Side-chain swaps in a nanobody against Rof

The target is the transcriptional antiterminator Rof from Oceanospirillales.

Target sequence: MPDADPFILDCDLHDYLEIACLFHYRVRLILTDQAPVEGVARTTLTESGSREWLRLDIGSEHRDIELHRLKQLEVLTPNARFREVRFR

Starting nanobody, numbered sequentially along the chain: QVQLQESGGGLVQAGGSLRLSCVASGRTLSDSINVWFRQAPGKERKFVAAIIGDWIEYAESVKGRFTISRDNAKNTVHLQMNSLKPEDTAVYYCHSRDRRTRRRYWGKGTQVTVSS

Backbone model:
Amino acid sequence: MPDADPFILDCDLHDYLEIACLFHYRVRLILTDQAPVEGVARTTLTESGSREWLRLDIGSEHRDIELHRLKQLEVLTPNARFREVRFR
Amino acid sequence: QVQLQESGGGLVQAGGSLRLSCVASGRTLSDSINVWFRQAPGKERKFVAAIIGDWIEYAESVKGRFTISRDNAKNTVHLQMNSLKPEDTAVYYCHSRDRRTRRRYWGKGTQVTVSS
């Protein structure tokens, strides 16, 4: 049941998300089924059943993006440790 | 049954040094993302220093004064804190995230108090 199975990113790719969150990088997310979204990476969240989310701060609000929807992450913060991660 | 135990906190005069240790049991720290956070009274928990794979990073406020390191043989992460300032006063927390399972673990914290 592919829709019922949790999506788990490869550990090396997930490390980039942790870095972005720890350093509060401003990022642009390219998504599989939605318009791109831009914000400051805040934290990753894990729900029961091993589903994972990336929390972005967008102005005074936040948006949680499930990791299986990520296609690409672009770093907008200058002098960051990386510029781009492709997930799919 | 993973546990993280911080030690090395205490009271120190400004300009002094402390070395914090975080010993893990139940999992190896070399397969984890290891972070020191600190929390001053009434404030959010804030990033201090991290080891992430081959990467080491520091919060801007501690660069040049603090050094994070990992001793894999002793399954321990250290935070050497030099040139301490009163604004470094906080509870320091060891945090580990298992890279494979994504589980997060927190220690109970160790108090660091820097007097002027």

Every structure and effect on binding described here comes from computation, not from experiment.

The first candidate makes two swaps in the nanobody's CDR3 loop, Arg97Thr and Arg99Leu. Computed binding goes down sharply. In the starting design, Arg97 forms a salt bridge with Rof's Glu18 and a hydrogen bond with its Thr44, while Arg99 pairs with Rof's Asp12 and Asp15. The candidate cannot be placed reliably on the target, plausibly because it loses two positive charges facing an acidic surface. The starting design remains the reference, the best so far and the basis for the next candidate.

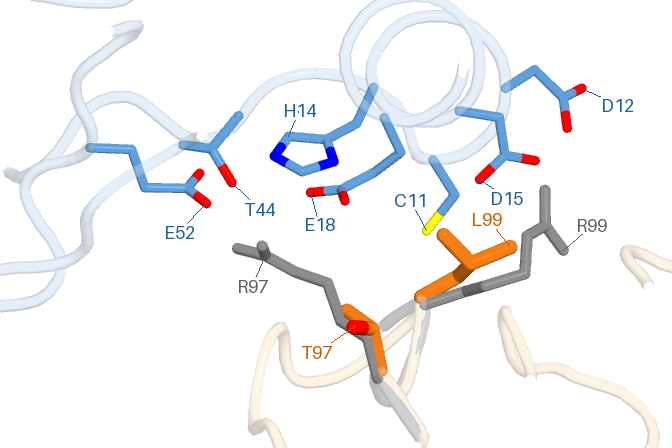
Arg97Thr and Arg99Leu overlaid on the starting pose near Rof's Asp12, Asp15 and Glu18, with old side chains gray, new ones orange and target residues blue. Dashes in these pictures mark polar contacts in a single prediction; some don't hold up in repeat predictions, and the text doesn't count them.

Arg97Gln, made alone, is predicted to be strongly beneficial. Glutamine replaces the salt bridge to Rof's Glu18 with a hydrogen bond and gives up the bond to its Thr44. Nanobody Ile56 also loses a backbone hydrogen bond to Rof's Arg81. These losses do not explain the gain, but Gln97 enters the reference.

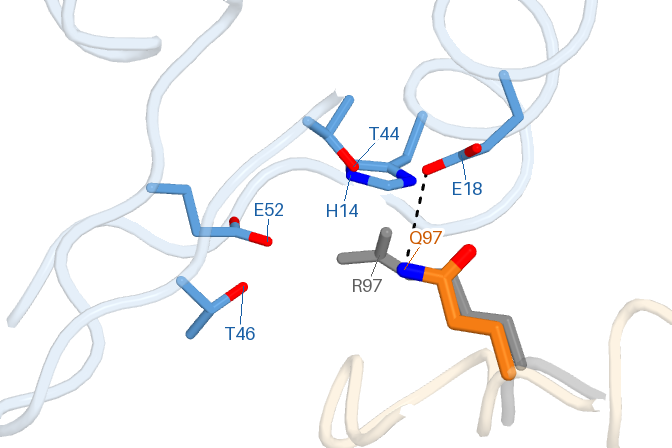
Arg97Gln beside Rof's His14, Glu18 and Thr44.

Combining Ile33Phe in CDR1 with Glu57Gly in CDR2 gives a better predicted binder. Isoleucine rests against Rof's Glu18 alone, whereas the larger phenylalanine covers Asp15, Glu18, Ile19 and Leu22 on the target's helix. Glycine gives up a salt bridge to Rof's Arg81 and packing against its Phe23. Nearby, nanobody Val35 and Phe37 gain contact with Rof's Leu22, while nanobody Ile52 loses packing. Broader hydrophobic contact may help, though this candidate cannot separate the two swaps. Both are carried forward.

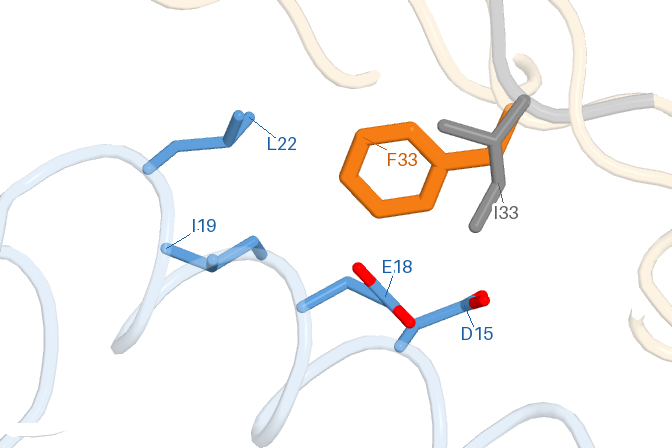
Ile33Phe with Rof's Asp15, Glu18, Ile19 and Leu22.

With Arg102Pro in CDR3, computed binding falls steeply. The arginine forms a salt bridge with Rof's Glu52, lies against its His14, and donates hydrogen bonds to that histidine and the target backbone at Leu9. Proline offers neither charge nor a donor and may also distort the loop. No dependable pose emerges.

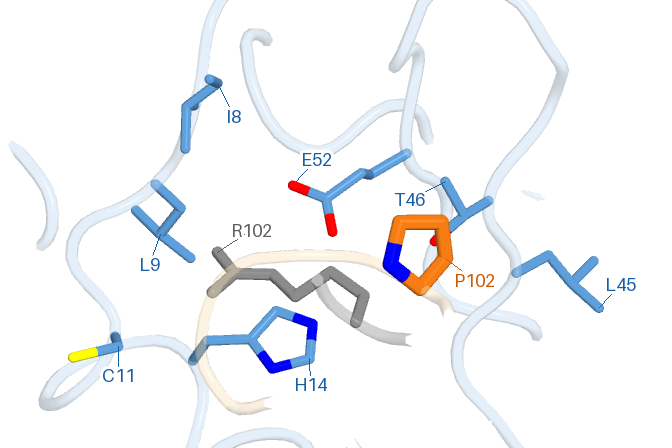
Arg102Pro overlaid on the reference pose near Rof's Leu9, His14 and Glu52.

Arg104Ile, also in CDR3, is predicted to be strongly deleterious. Arg104 pairs with Rof's Glu18 and hydrogen-bonds to both the side chain and backbone of its Thr44. The shorter, nonpolar isoleucine makes no lasting contact, and a salt bridge between Glu44 of the nanobody framework and Rof's Arg42 also disappears.

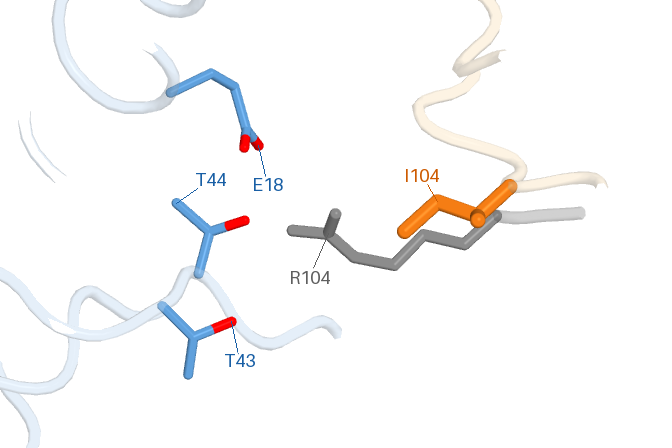
Arg104Ile near Rof's Glu18, Thr43 and Thr44.

At the same position, Arg104His makes a poorer predicted binder than the reference. Histidine can form hydrogen bonds, but it is shorter than arginine and mostly uncharged, which may be why it holds neither Glu18 nor Thr44 of Rof. The framework salt bridge is again lost.

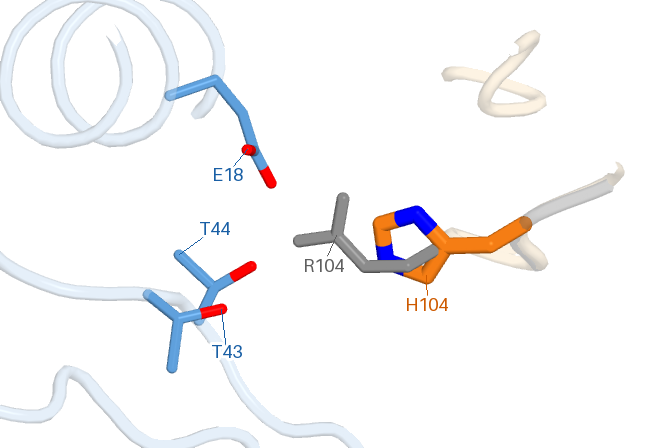
Arg104His near Rof's Glu18, Thr43 and Thr44.

The next candidate pairs Trp55Val in CDR2 with Arg104Tyr, and computed binding goes far down. In the reference, the broad tryptophan ring lies against Rof's Ile19, Phe23 and Arg81. Valine offers much less surface, and tyrosine lacks the charge that pairs with Rof's Glu18. The modelled pose is uncertain, and either swap could contribute.

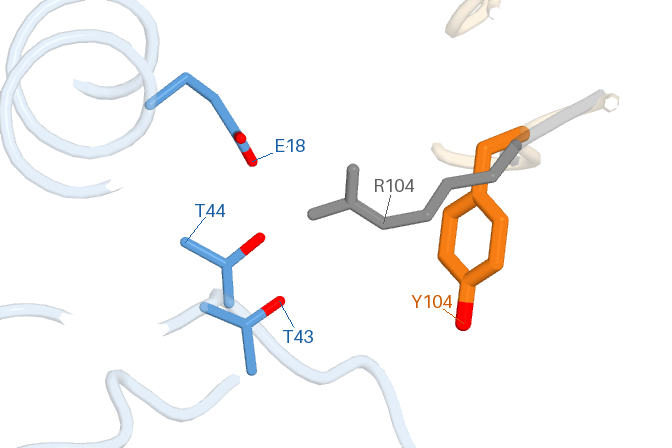
Arg104Tyr overlaid on the reference pose near Rof's Glu18 and Thr44.

Ser32Gly in CDR1, together with the reversion Gln97Arg, is predicted to be neutral. Neither residue at position 32 engages the target steadily, while Arg97 recovers its salt bridge to Rof's Glu18 and its hydrogen bond to Rof's Thr44. Glutamine's earlier advantage may depend on its surroundings, or the glycine may offset a cost. The reference keeps Ser32 and Gln97.

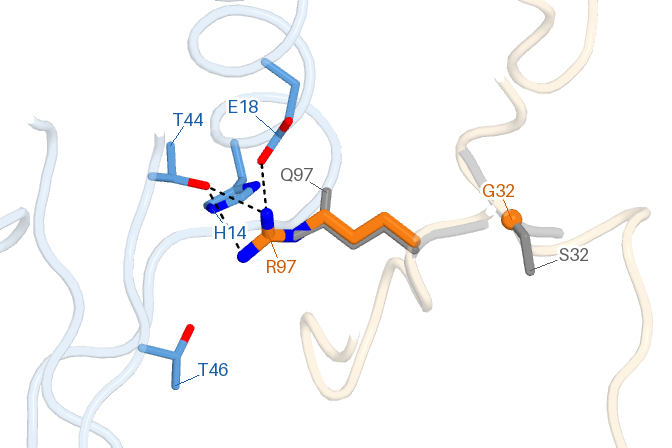
Ser32Gly and Gln97Arg, with Rof's His14, Glu18 and Thr44.

A candidate carrying Tyr58Asn in CDR2 and Arg102Trp is a much poorer predicted binder. Tyr58 only grazes Rof's Phe23, whereas Arg102 engages its Leu9, His14 and Glu52. Replacing that arginine with a bulky, neutral ring is the likelier cause, but the swaps come together and yield no reliable pose to inspect.

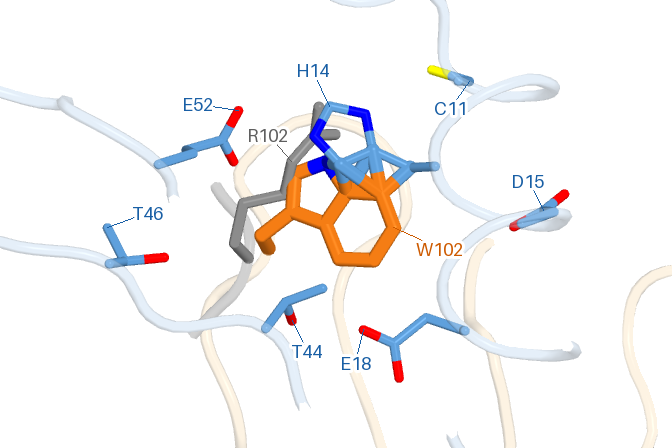
Arg102Trp near Rof's His14, Glu18 and Glu52.

Arg104Phe on its own lowers computed binding greatly. The ring can replace neither the salt bridge to Rof's Glu18 nor the hydrogen bonds to its Thr44, and it finds no stable contact. The framework salt bridge is not lost here, which suggests that the arginine's own contacts matter.

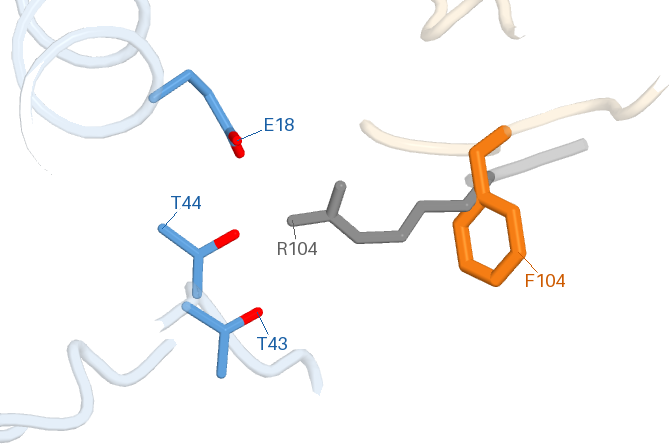
Arg104Phe near Rof's Glu18, Thr43 and Thr44.

Val35Phe in CDR1 and Ile52Val in CDR2 are together predicted to be deleterious. Phe35 meets Rof's Leu22 as valine did, and position 52 still only brushes Rof's Asp15. However, nanobody Phe37 loses its contact with that leucine, and Arg104 loses its hydrogen bond to the backbone of Rof's Thr44. The larger ring may crowd a patch that is already filled.

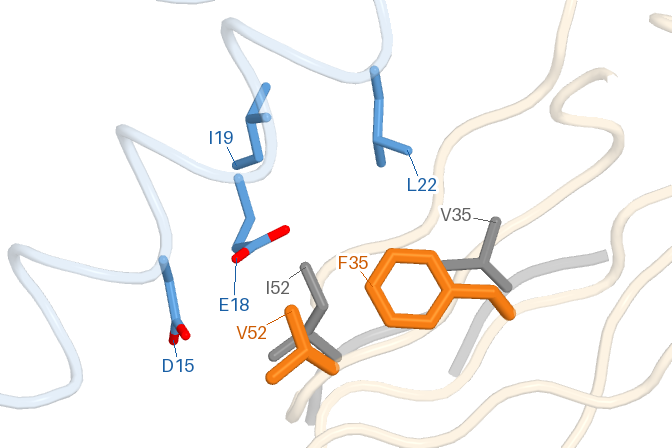
Val35Phe and Ile52Val with Rof's Asp15, Ile19 and Leu22.

With Ile52Lys, computed binding goes up. Where isoleucine scarcely reaches Rof's Asp15, the longer lysine lies against it and forms a salt bridge. Matching this negative charge appears to outweigh the loss of a hydrogen bond between nanobody Arg102 and Rof's His14. Lys52 joins the reference.

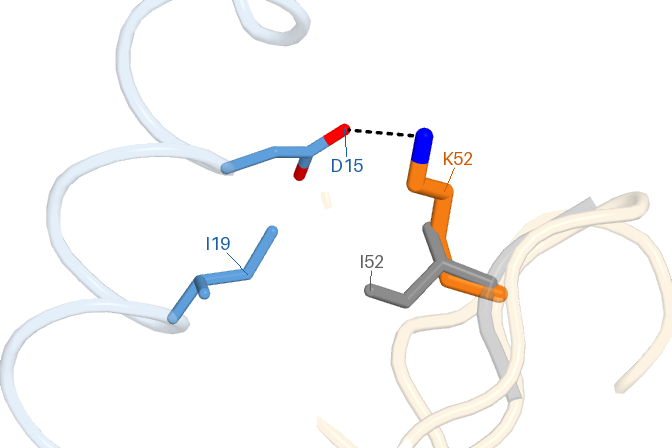
Ile52Lys beside Rof's Asp15 and Ile19.

Arg102Gln yields a poorer predicted binder. Glutamine still rests against Rof's His14 and Glu52 and makes a hydrogen bond to the histidine. It lacks the salt bridge to that glutamate and the bond to the backbone of Rof's Leu9, so filling the site with a polar group seems insufficient.

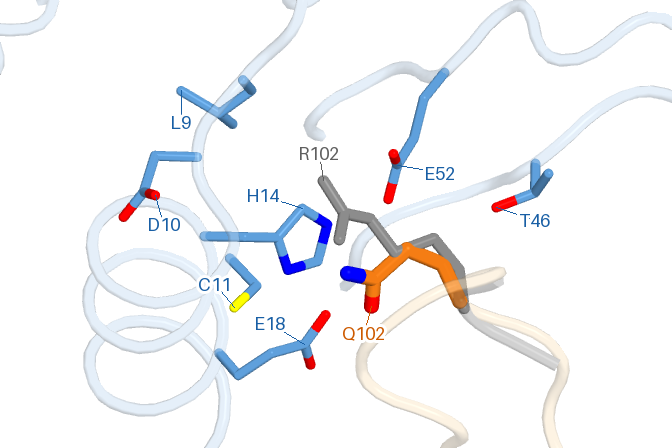
Arg102Gln among Rof's Leu9, His14 and Glu52.

Arg102Lys is predicted to be highly deleterious. Although lysine keeps the positive charge, it retains only the packing against Rof's His14. The site probably depends on the reach and shape of arginine's flat guanidinium group, which can donate hydrogen bonds in several directions at once.

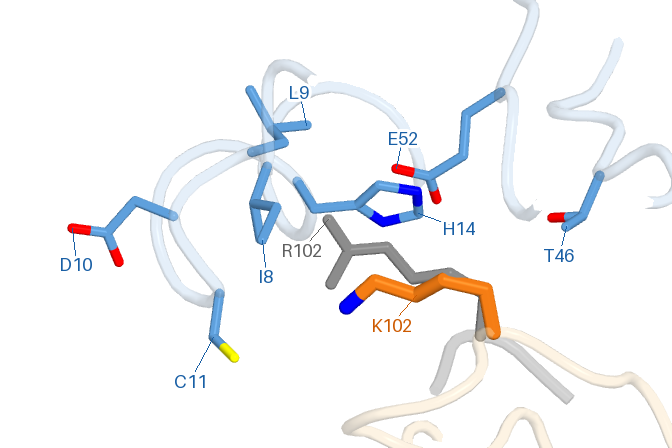
Arg102Lys among Rof's Leu9, His14 and Glu52.

The reversion Gly57Glu sends computed binding sharply down. Glutamate regains its salt bridge to Rof's Arg81 and its contact with Rof's Phe23. In exchange, nanobody Trp55 loses its packing against both, and Ile56 loses the backbone hydrogen bond to Arg81 that the reference had recovered. This single swap supports keeping Gly57, which probably leaves room for its neighbors to settle against the target.

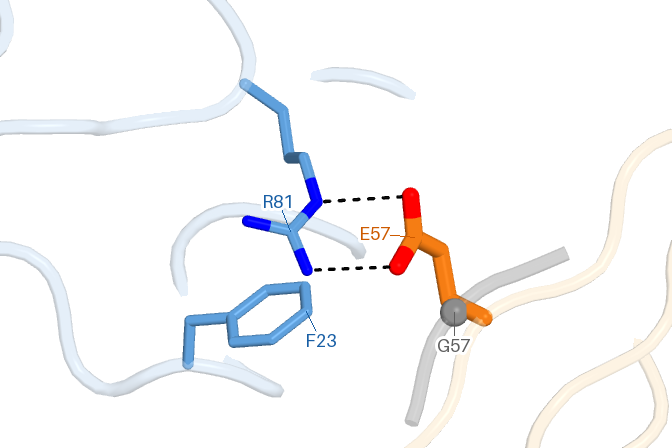
Gly57Glu beside Rof's Phe23 and Arg81.

Gln97Thr with Arg99Thr produces a far poorer predicted binder. Thr97 hardly reaches Rof's Glu18, to which glutamine was hydrogen-bonded. Thr99 still touches Rof's Cys11 but cannot form the salt bridges to its Asp12 and Asp15. Short, neutral side chains seem ill suited to this acidic stretch, though the share of each swap is unknown.

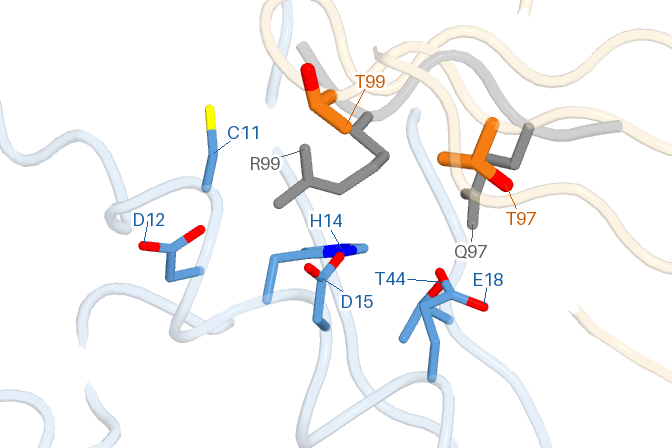
Gln97Thr and Arg99Thr with Rof's Cys11, Asp12, Asp15 and Glu18.

Ile56Phe in CDR2 leaves computed binding essentially unchanged. This position bonds to Rof's Arg81 through its backbone, which either residue can supply, so the side chain probably matters little. Nanobody Arg102 regains its hydrogen bond to Rof's His14 without evident benefit. The reference keeps Ile56.

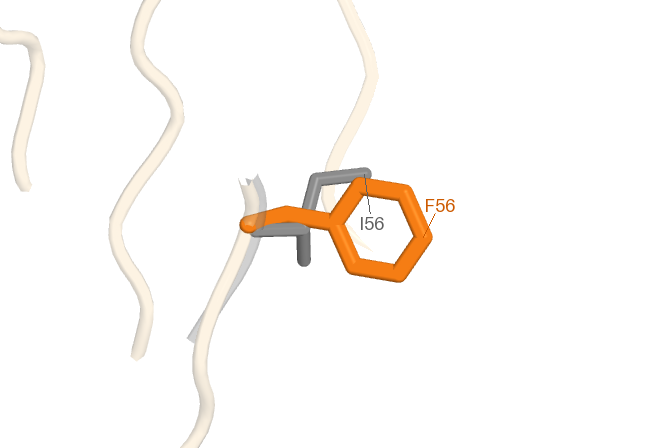
Ile56Phe, with no target residue close enough to be drawn.

The best design overall carries Ile33Phe, Ile52Lys, Glu57Gly and Arg97Gln. It is a far better predicted binder than the starting nanobody, and its interface is modelled with confidence.

Final sequence: QVQLQESGGGLVQAGGSLRLSCVASGRTLSDSFNVWFRQAPGKERKFVAAIKGDWIGYAESVKGRFTISRDNAKNTVHLQMNSLKPEDTAVYYCHSQDRRTRRRYWGKGTQVTVSS

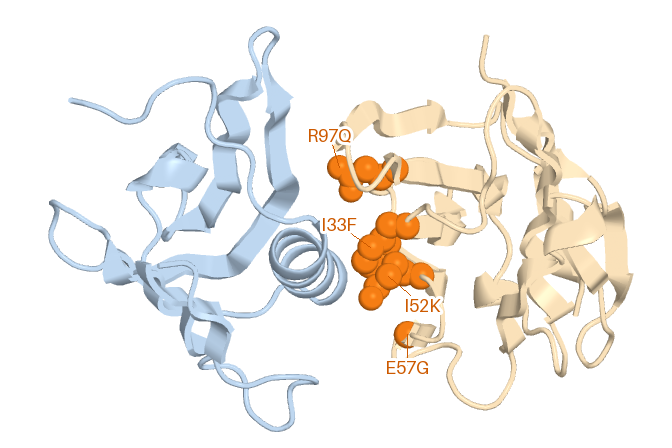
The final complex, with Rof pale blue, the nanobody pale orange and the side chains that differ from the start as orange spheres.

Against Rof, the predictions favor well-placed positive charges facing the target's acidic residues. Nanobody Lys52 pairs with Rof's Asp15, Arg99 with its Asp12 and Asp15, Arg102 with its Glu52, and Arg104 with its Glu18. The case for arginine is clearest at 102 and 104, where it also bonds to the target backbone and every replacement tried lowers computed binding. At 97, a neutral glutamine that reaches Rof's Glu18 is enough.

The predictions also favor covering Rof's hydrophobic Ile19, Leu22 and Phe23 with aromatic rings at nanobody positions 33, 37, 47 and 55, alongside a compact valine at 35 and glycine at 57. They disfavor short, neutral side chains at 97 and 99 together, possibly extra bulk at 35, and glutamate at 57, whose salt bridge appears to cost more in neighboring contacts than it returns.